User: The target is the DUF427 domain-containing protein from Nonomuraea terrae.

Target sequence: MKAVAGETVVAEAANEAVVMMEGNVYFPPDSVVAGVLRDSATPYTCPWKGRAQYHDVLVGETVLNDGAWSYPDVNKSAAARVGRDFSGYVAFDGRQVRIEV

Starting antibody Fv, numbered sequentially along each chain: VH: DVQLQESGPSLVKPSQTLSLTCSVTGDTVKVYSWSWIRKFPGNRLEYMGYVAPKDLTFYNPSLKSRISITRDTSKNQYYLDLNSVTTEDTATYYCANGVLEYWGQGTLVTVSA VL: DIVLTQSPATLSVTPGNSVSLSCRASQSVYDDLHWYQQKSHESPRLLIKAASTRVSGIPSRFSGSGSGTDFTLSINSVETEDFGMYFCQQWDYHLATFGGGTKLEIK

Structure prediction before any mutation:
Amino acid sequence: MKAVAGETVVAEAANEAVVMMEGNVYFPPDSVVAGVLRDSATPYTCPWKGRAQYHDVLVGETVLNDGAWSYPDVNKSAAARVGRDFSGYVAFDGRQVRIEV
Amino acid sequence: DVQLQESGPSLVKPSQTLSLTCSVTGDTVKVYSWSWIRKFPGNRLEYMGYVAPKDLTFYNPSLKSRISITRDTSKNQYYLDLNSVTTEDTATYYCANGVLEYWGQGTLVTVSA
Amino acid sequence: DIVLTQSPATLSVTPGNSVSLSCRASQSVYDDLHWYQQKSHESPRLLIKAASTRVSGIPSRFSGSGSGTDFTLSINSVETEDFGMYFCQQWDYHLATFGGGTKLEIK
Repeated sequence: MKAVAGETVVAEAANEAVVMMEGNVYFPPDSVVAGVLRDSATPYTCPWKGRAQYHDVLVGETVLNDGAWSYPDVNKSAAARVGRDFSGYVAFDGRQVRIEV
Repeated sequence: DVQLQESGPSLVKPSQTLSLTCSVTGDTVKVYSWSWIRKFPGNRLEYMGYVAPKDLTFYNPSLKSRISITRDTSKNQYYLDLNSVTTEDTATYYCANGVLEYWGQGTLVTVSA
Repeated sequence: DIVLTQSPATLSVTPGNSVSLSCRASQSVYDDLHWYQQKSHESPRLLIKAASTRVSGIPSRFSGSGSGTDFTLSINSVETEDFGMYFCQQWDYHLATFGGGTKLEIK
């Protein structure tokens, strides 16, 4: 799977390496291209997954504000429900970043 | 400090739409998530749903297509619309932040002919 | 669906005595269990989050314990302002699920 911002691949992982939940593809942190994410101050806590960290996606001179998010410390109940700890995995906003299979 | 205040009608007729406003101070409705909860006679609490960043919404399935939660970031308000009400929708309605730490004072809405 | 069962339904106590309120989940919720107080004519007030973490500003006489399916709210030396309803809550994904409540009343 690939996450593509415009013409730029920002993450790529094997299909079995990603986590699929709620219509989003969560990429392992080591599958994200170095330097494309910048932490955002946008606060949000998901009721079941835990505290979110929004990221801006940086592609050349373009900034996709809050174009990605991760959960740095996934709630124990969430990891149990999903069957794996997805802490640090990165999902992309489908309105700003396209997923190619 | 975040403060929330419900406003709207106290009496609604059956089959009408119940419309409530939550006014938020001390934070912006543009970020975080913002919830509606109701308490029926007899002290039963029911979570209705919330609106999240990017206008994502999550609704209690028991309310199906009757419920809409929207926001207006220019007024720093968010709204509950509940369509086709019956007397069983008589409850005290609360707005609250998404982690249910800050609650409004609640407003009693009676559905009666 | 996860069902939260609170017991007892009503608990009568003399101020100064200690009490324990029970919440049981129909399946494991790990530590995703939160406690609220609601006094007459007031909105709910979050007391304990994540089973045992007391919210800032909540008196130390309130404490939470448990994990999995069995949870307890303890009130050490009940004060007159503590009388009211107590609810447990957990997150079934994006939806809060509440228990039926325990009424704490003066004996």

Expert: All structures and binding outcomes here are computed predictions, with no experiment behind them.

User: The first variant has HC K to S at position 54 and LC Y to D at position 93. K54 forms a salt bridge with target D93, close to R95, and Y93 lies against target W48 and R81. Is it worth pursuing for binding?

Expert: No, it is predicted to bind far worse, and no reliable pose emerges. Losing a charge pair and an aromatic contact together could explain that, though neither swap is isolated. The starting design remains the parent.

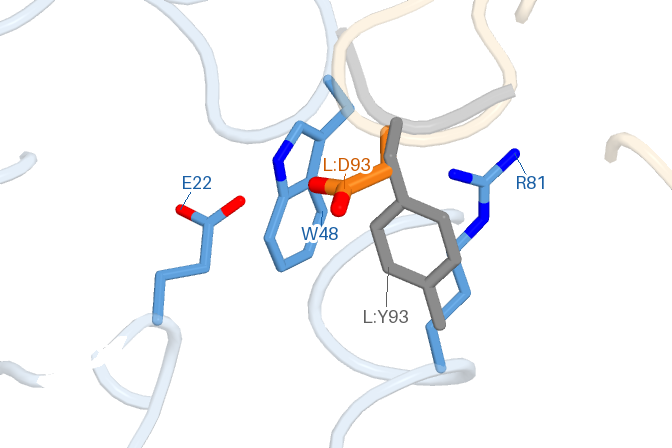
LC Y to D at position 93, overlaid on the parent's pose near target E22, W48 and R81, with the old side chain gray, the new one orange and the target blue. Dashes in these pictures mark polar contacts in a single prediction; only those that persist from model to model count as bonds in the text.

User: What do LC D to Y at position 32 and LC D to G at position 92 do to the strength of the complex? D32 grazes target S77 and R81, and D92 grazes R81.

Expert: They weaken it greatly in the prediction, so the parent stays. The model cannot place this variant with confidence. Both swaps remove negative charge near target R81, which may matter more than those light contacts suggest.

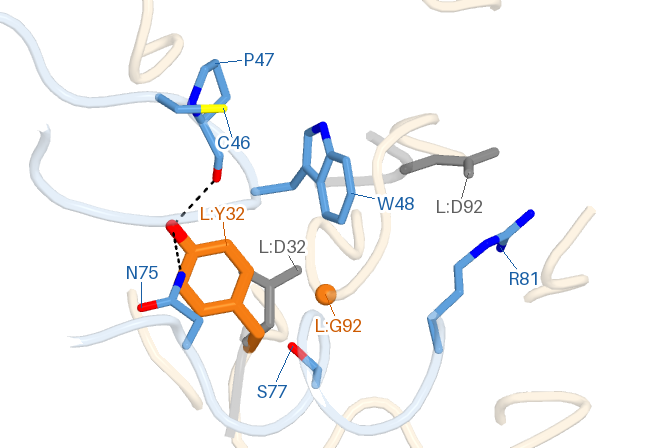
LC D to Y at position 32 and D to G at position 92, with target residues including W48, S77 and R81.

User: Can you tell me whether HC Y to D at position 32, with HC L to F at position 56, improves or worsens binding? Y32 rests on target P43 and makes a backbone hydrogen bond to it, while L56 has no consistent contact.

Expert: It improves predicted binding and becomes the parent. HC D32 lies against target Y44 and hydrogen-bonds to the T45 backbone, and LC D92 gains a salt bridge with target R81. F56 has no consistent contact either. A small polar group may suit this loop's backbone, but the swaps share the credit.

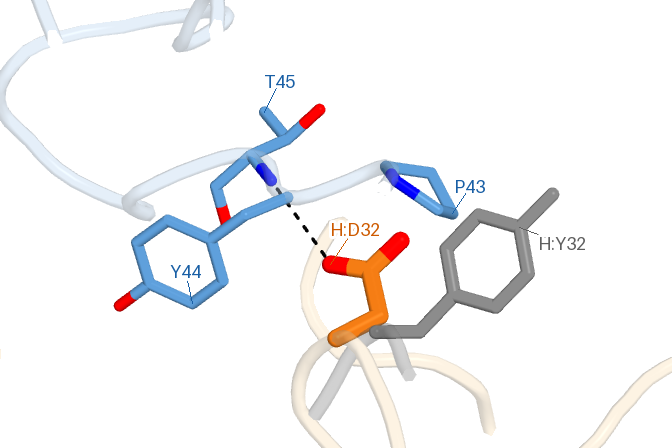
HC Y to D at position 32, beside target P43, Y44 and T45.

User: Is a variant with LC W to E at position 91 and LC Y to N at position 93 worth pursuing? In this parent, W91 sits on target P47, while Y93 covers target W48 and R81 and hydrogen-bonds to E22.

Expert: No, its modelled binding is worse, and the parent is kept. E91 only brushes target P47, W48 and N75, and N93 holds just R81. New hydrogen bonds elsewhere apparently cannot replace the rings, whose broad faces suit proline and tryptophan.

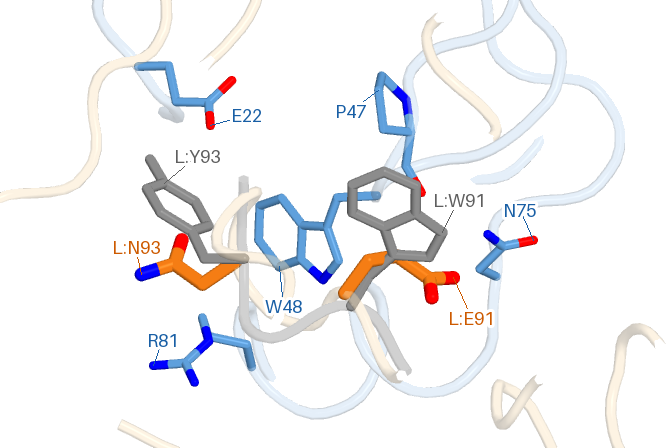
LC W to E at position 91 and Y to N at position 93, with target E22, P47, W48, N75 and R81.

User: What do HC G to H at position 98 and LC Y to W at position 93 do to the complex? G98 just reaches target P47, and Y93 contacts target E22, W48 and R81.

Expert: They are predicted to weaken it, so neither is retained. H98 meets target Y44, T45 and P47 and bonds to the T45 backbone, but HC D32 loses its hold on Y44 and T45, and HC K54 loses its salt bridge. LC W93 keeps target W48 and R81 but drops E22. The histidine may displace useful contacts, though either swap could be responsible.

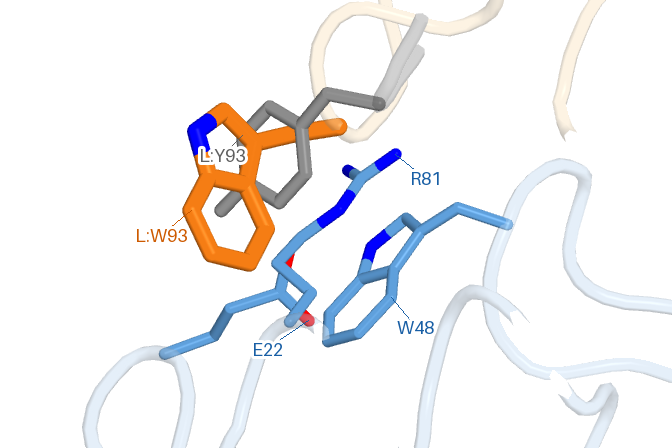
LC Y to W at position 93, near target E22, W48 and R81.

User: Does LC Y to F at position 30, with LC Y to E at position 93, improve or worsen binding? Y30 lies along target S77 and A80, and Y93 has the same partners as before.

Expert: It worsens computed binding sharply, and the parent stands. F30 preserves the old contacts, whereas E93 keeps only target W48. HC Y50 and P53 also slip off target P47 and Y44. The glutamate is the likelier cause, since it replaces a ring with negative charge near target E22.

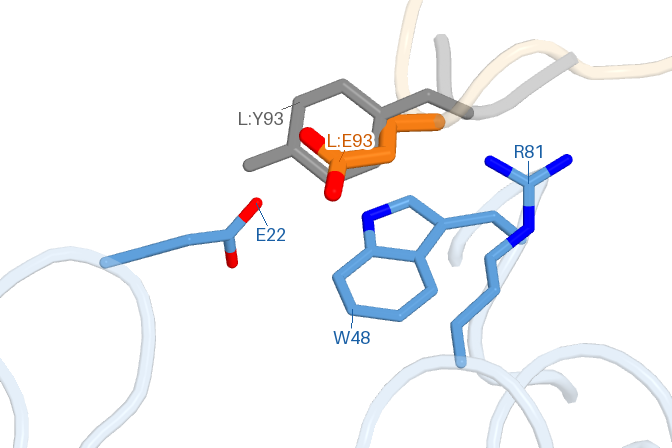
LC Y to E at position 93, with target E22, W48 and R81.

User: Is LC Y to S at position 30, with LC H to R at position 94, worth pursuing? Y30 touches target S77 and A80, while H94 hydrogen-bonds to target E22 and leans on W48.

Expert: Yes, it is expected to bind better, and it becomes the parent. S30 keeps target S77, and R94 forms a salt bridge with E22. LC W91 gains target W48, HC V99 gains P47, and LC D32 takes over the R81 salt bridge from LC D92. Arginine's reach and charge plausibly suit E22, although the serine may also contribute.

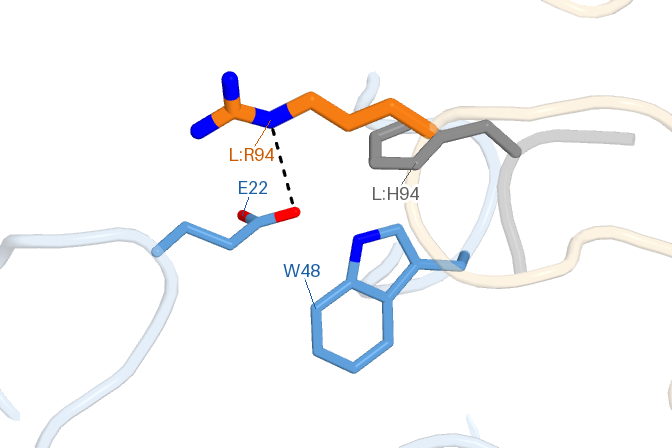
LC H to R at position 94, beside target E22 and W48.

User: What do HC V to F at position 31 and LC Y to D at position 93 do to the strength of the complex? V31 touches target P43, and Y93 now rests on target W48 and R81.

Expert: The prediction is a weaker complex, so both are dropped. F31 adds contact with target T42. LC D93 hydrogen-bonds to target W48, but gives up the packing on W48 and R81 and sits close to E22. Lost packing and charge repulsion probably outweigh the gains.

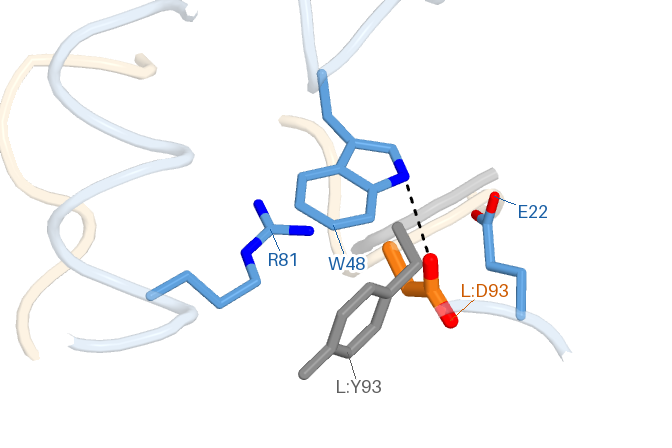
LC Y to D at position 93, among target E22, W48 and R81.

User: Does HC K to L at position 54, with LC Y to W at position 93, improve or worsen binding? K54 pairs with target D93 and lies against R95, and Y93 covers target W48 and R81.

Expert: It worsens binding in the model, leaving the parent in place. L54 keeps target R95 but cannot form the salt bridge. W93 keeps both partners and adds target V82. The missing charge is a plausible cause, but both variants with this tryptophan fare worse, so it is suspect too.

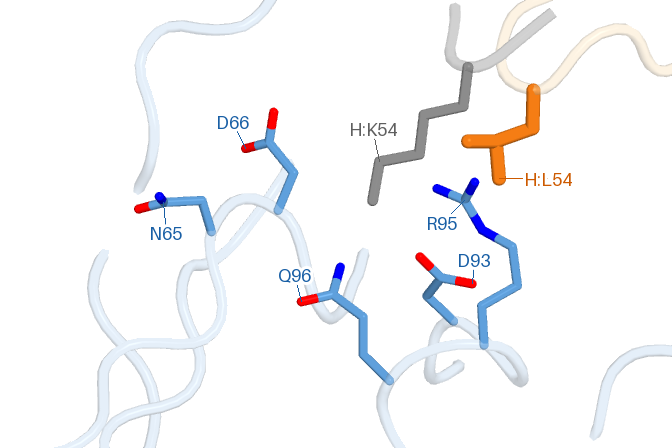
HC K to L at position 54, with target residues including D66, D93 and R95.

User: Is HC P to I at position 53 worth pursuing on its own? P53 only skims target Y44.

Expert: Yes, predicted binding is better, and this is the new parent. I53 nestles against target T42 and Y54. The gain belongs to this swap, probably because a branched hydrophobic side chain reaches surface that proline cannot.

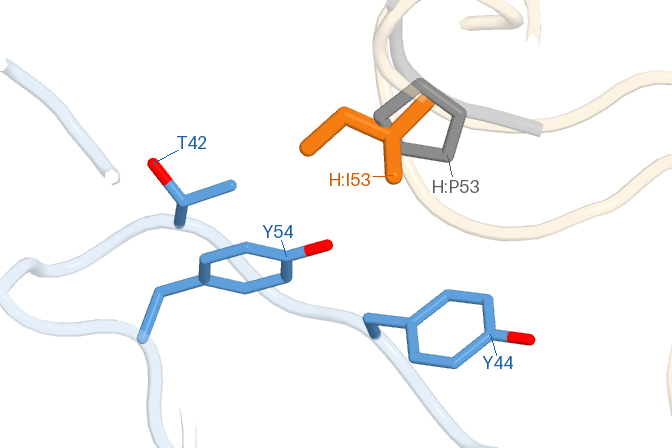
HC P to I at position 53, near target T42, Y44 and Y54.

User: What does LC Y to M at position 93 do to the complex? Y93 still lies against target W48 and R81.

Expert: Nothing notable is predicted, so tyrosine stays. M93 touches the same residues. The salt bridge to target R81 shifts from LC D32 to LC D92, and LC W91 loses its backbone bond to R81. Nonpolar contact seems to matter more here than the ring itself.

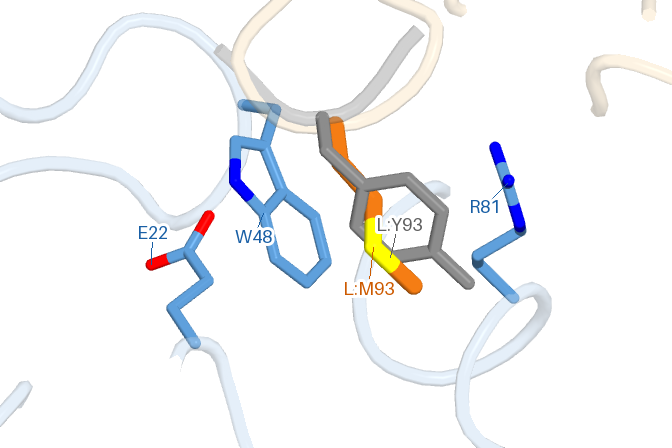
LC Y to M at position 93, with target E22, W48 and R81.

User: Does HC A to D at position 52, with LC D to Q at position 31, improve or worsen binding? A52 is at the edge of target Y44, and D31 lies against target K76.

Expert: It is predicted to worsen binding greatly, and the parent is unchanged. D52 finds no lasting partner, and Q31 hardly reaches K76. HC I53 loses target Y54, while HC V31 loses P43 and HC D32 its backbone bond there. An unpaired charge may unsettle the HC loops, and removing an acid beside a target lysine may add to the cost.

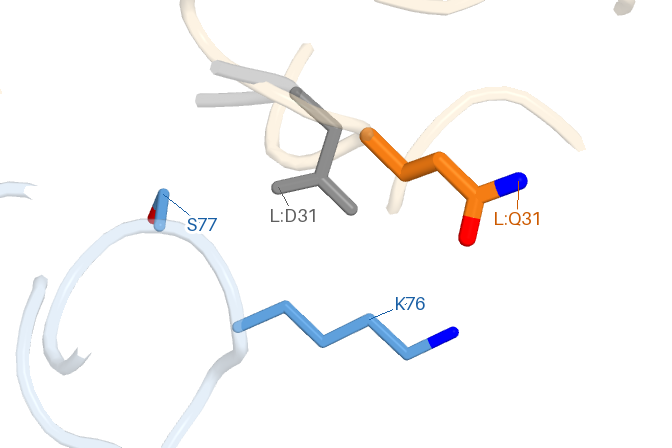
LC D to Q at position 31, beside target K76 and S77.

User: Is HC D to F at position 32, with HC K to P at position 54, worth pursuing? D32 bonds to the backbone of target P43 and T45. K54 now pairs with target D93 and hydrogen-bonds to D66 and R95.

Expert: No, computed binding is far worse, so the parent is kept. F32 retains the P43 bond and lies on P43 and Y44, but loses the T45 bond. P54 merely touches R95, and HC F56 loses the contact it has in this parent with R95. Proline lacks both a charge and a backbone NH, so lost polar contacts at both positions likely contribute.

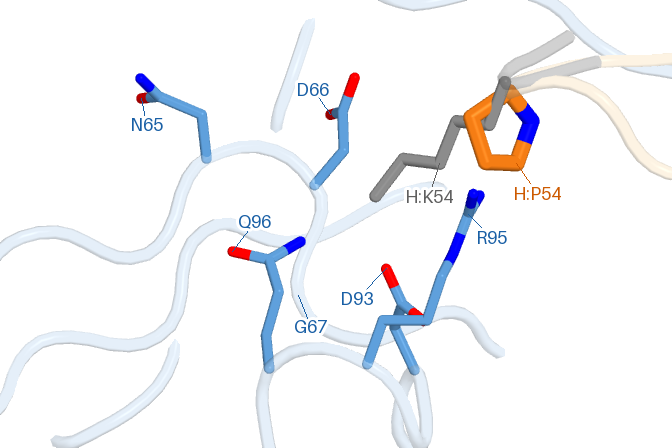
HC K to P at position 54, with target residues including D66, D93 and R95.

User: What do HC Y to M at position 50 and LC S to A at position 30 do to the complex? Y50 grazes target Y44, and S30 touches target S77.

Expert: Predicted strength is about the same, and neither is carried forward. M50 makes no stable contact, A30 keeps S77, and HC K54 trades its salt bridge with target D93 for one with D66. Neither old side chain appears essential in this parent.

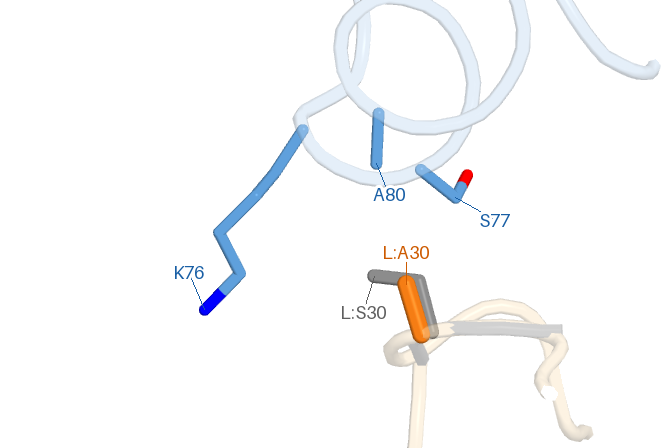
LC S to A at position 30, near target K76, S77 and A80.

User: Does HC V to Y at position 31 improve or worsen binding? V31 rests on target P43.

Expert: Neither; it looks neutral in the prediction, so valine stays. Y31 adds target T42 without evident benefit. That tolerance for a ring suggests LC D93 was the costlier swap in the earlier variant with HC F31.

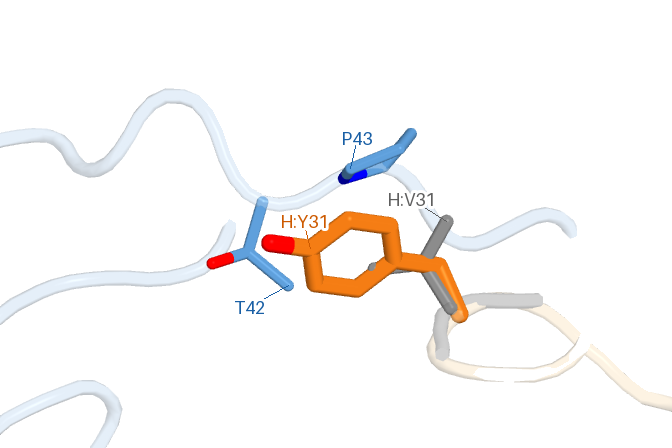
HC V to Y at position 31, beside target T42 and P43.

User: Which design is best overall, and what does this target want?

Expert: The best is the current parent, predicted to bind far better than the start, with a confidently modelled interface. It carries HC Y to D at position 32, P to I at position 53 and L to F at position 56, plus LC Y to S at position 30 and H to R at position 94.

Final sequence: VH: DVQLQESGPSLVKPSQTLSLTCSVTGDTVKVDSWSWIRKFPGNRLEYMGYVAIKDFTFYNPSLKSRISITRDTSKNQYYLDLNSVTTEDTATYYCANGVLEYWGQGTLVTVSA VL: DIVLTQSPATLSVTPGNSVSLSCRASQSVSDDLHWYQQKSHESPRLLIKAASTRVSGIPSRFSGSGSGTDFTLSINSVETEDFGMYFCQQWDYRLATFGGGTKLEIK

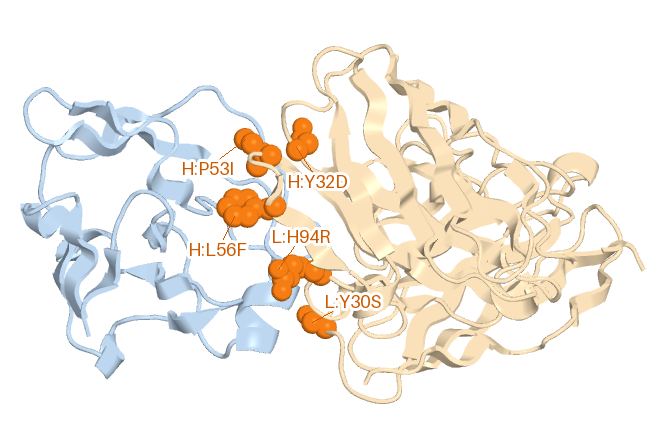
The whole final complex, with the target pale blue, the binder pale orange and side chains that differ from the start as orange spheres.

The predictions favor hydrophobic packing flanked by matched charges. LC W91 and HC V99 cover target P47, LC Y93 or a methionine covers W48 and R81, and HC I53 reaches T42 and Y54. HC D32 bonds to the target backbone at P43 and T45. Positive side chains suit HC position 54, near target D66 and D93, and LC position 94, facing target E22. Acids suit LC positions 31, 32 and 92, near target K76 and R81.

Small residues suffice at LC position 30, and extra bulk at HC position 31 brings no predicted gain. The predictions disfavor acids at LC positions 91 and 93 or HC position 52, asparagine or tryptophan at LC position 93, and loss of HC K54, though each of these comes from paired swaps.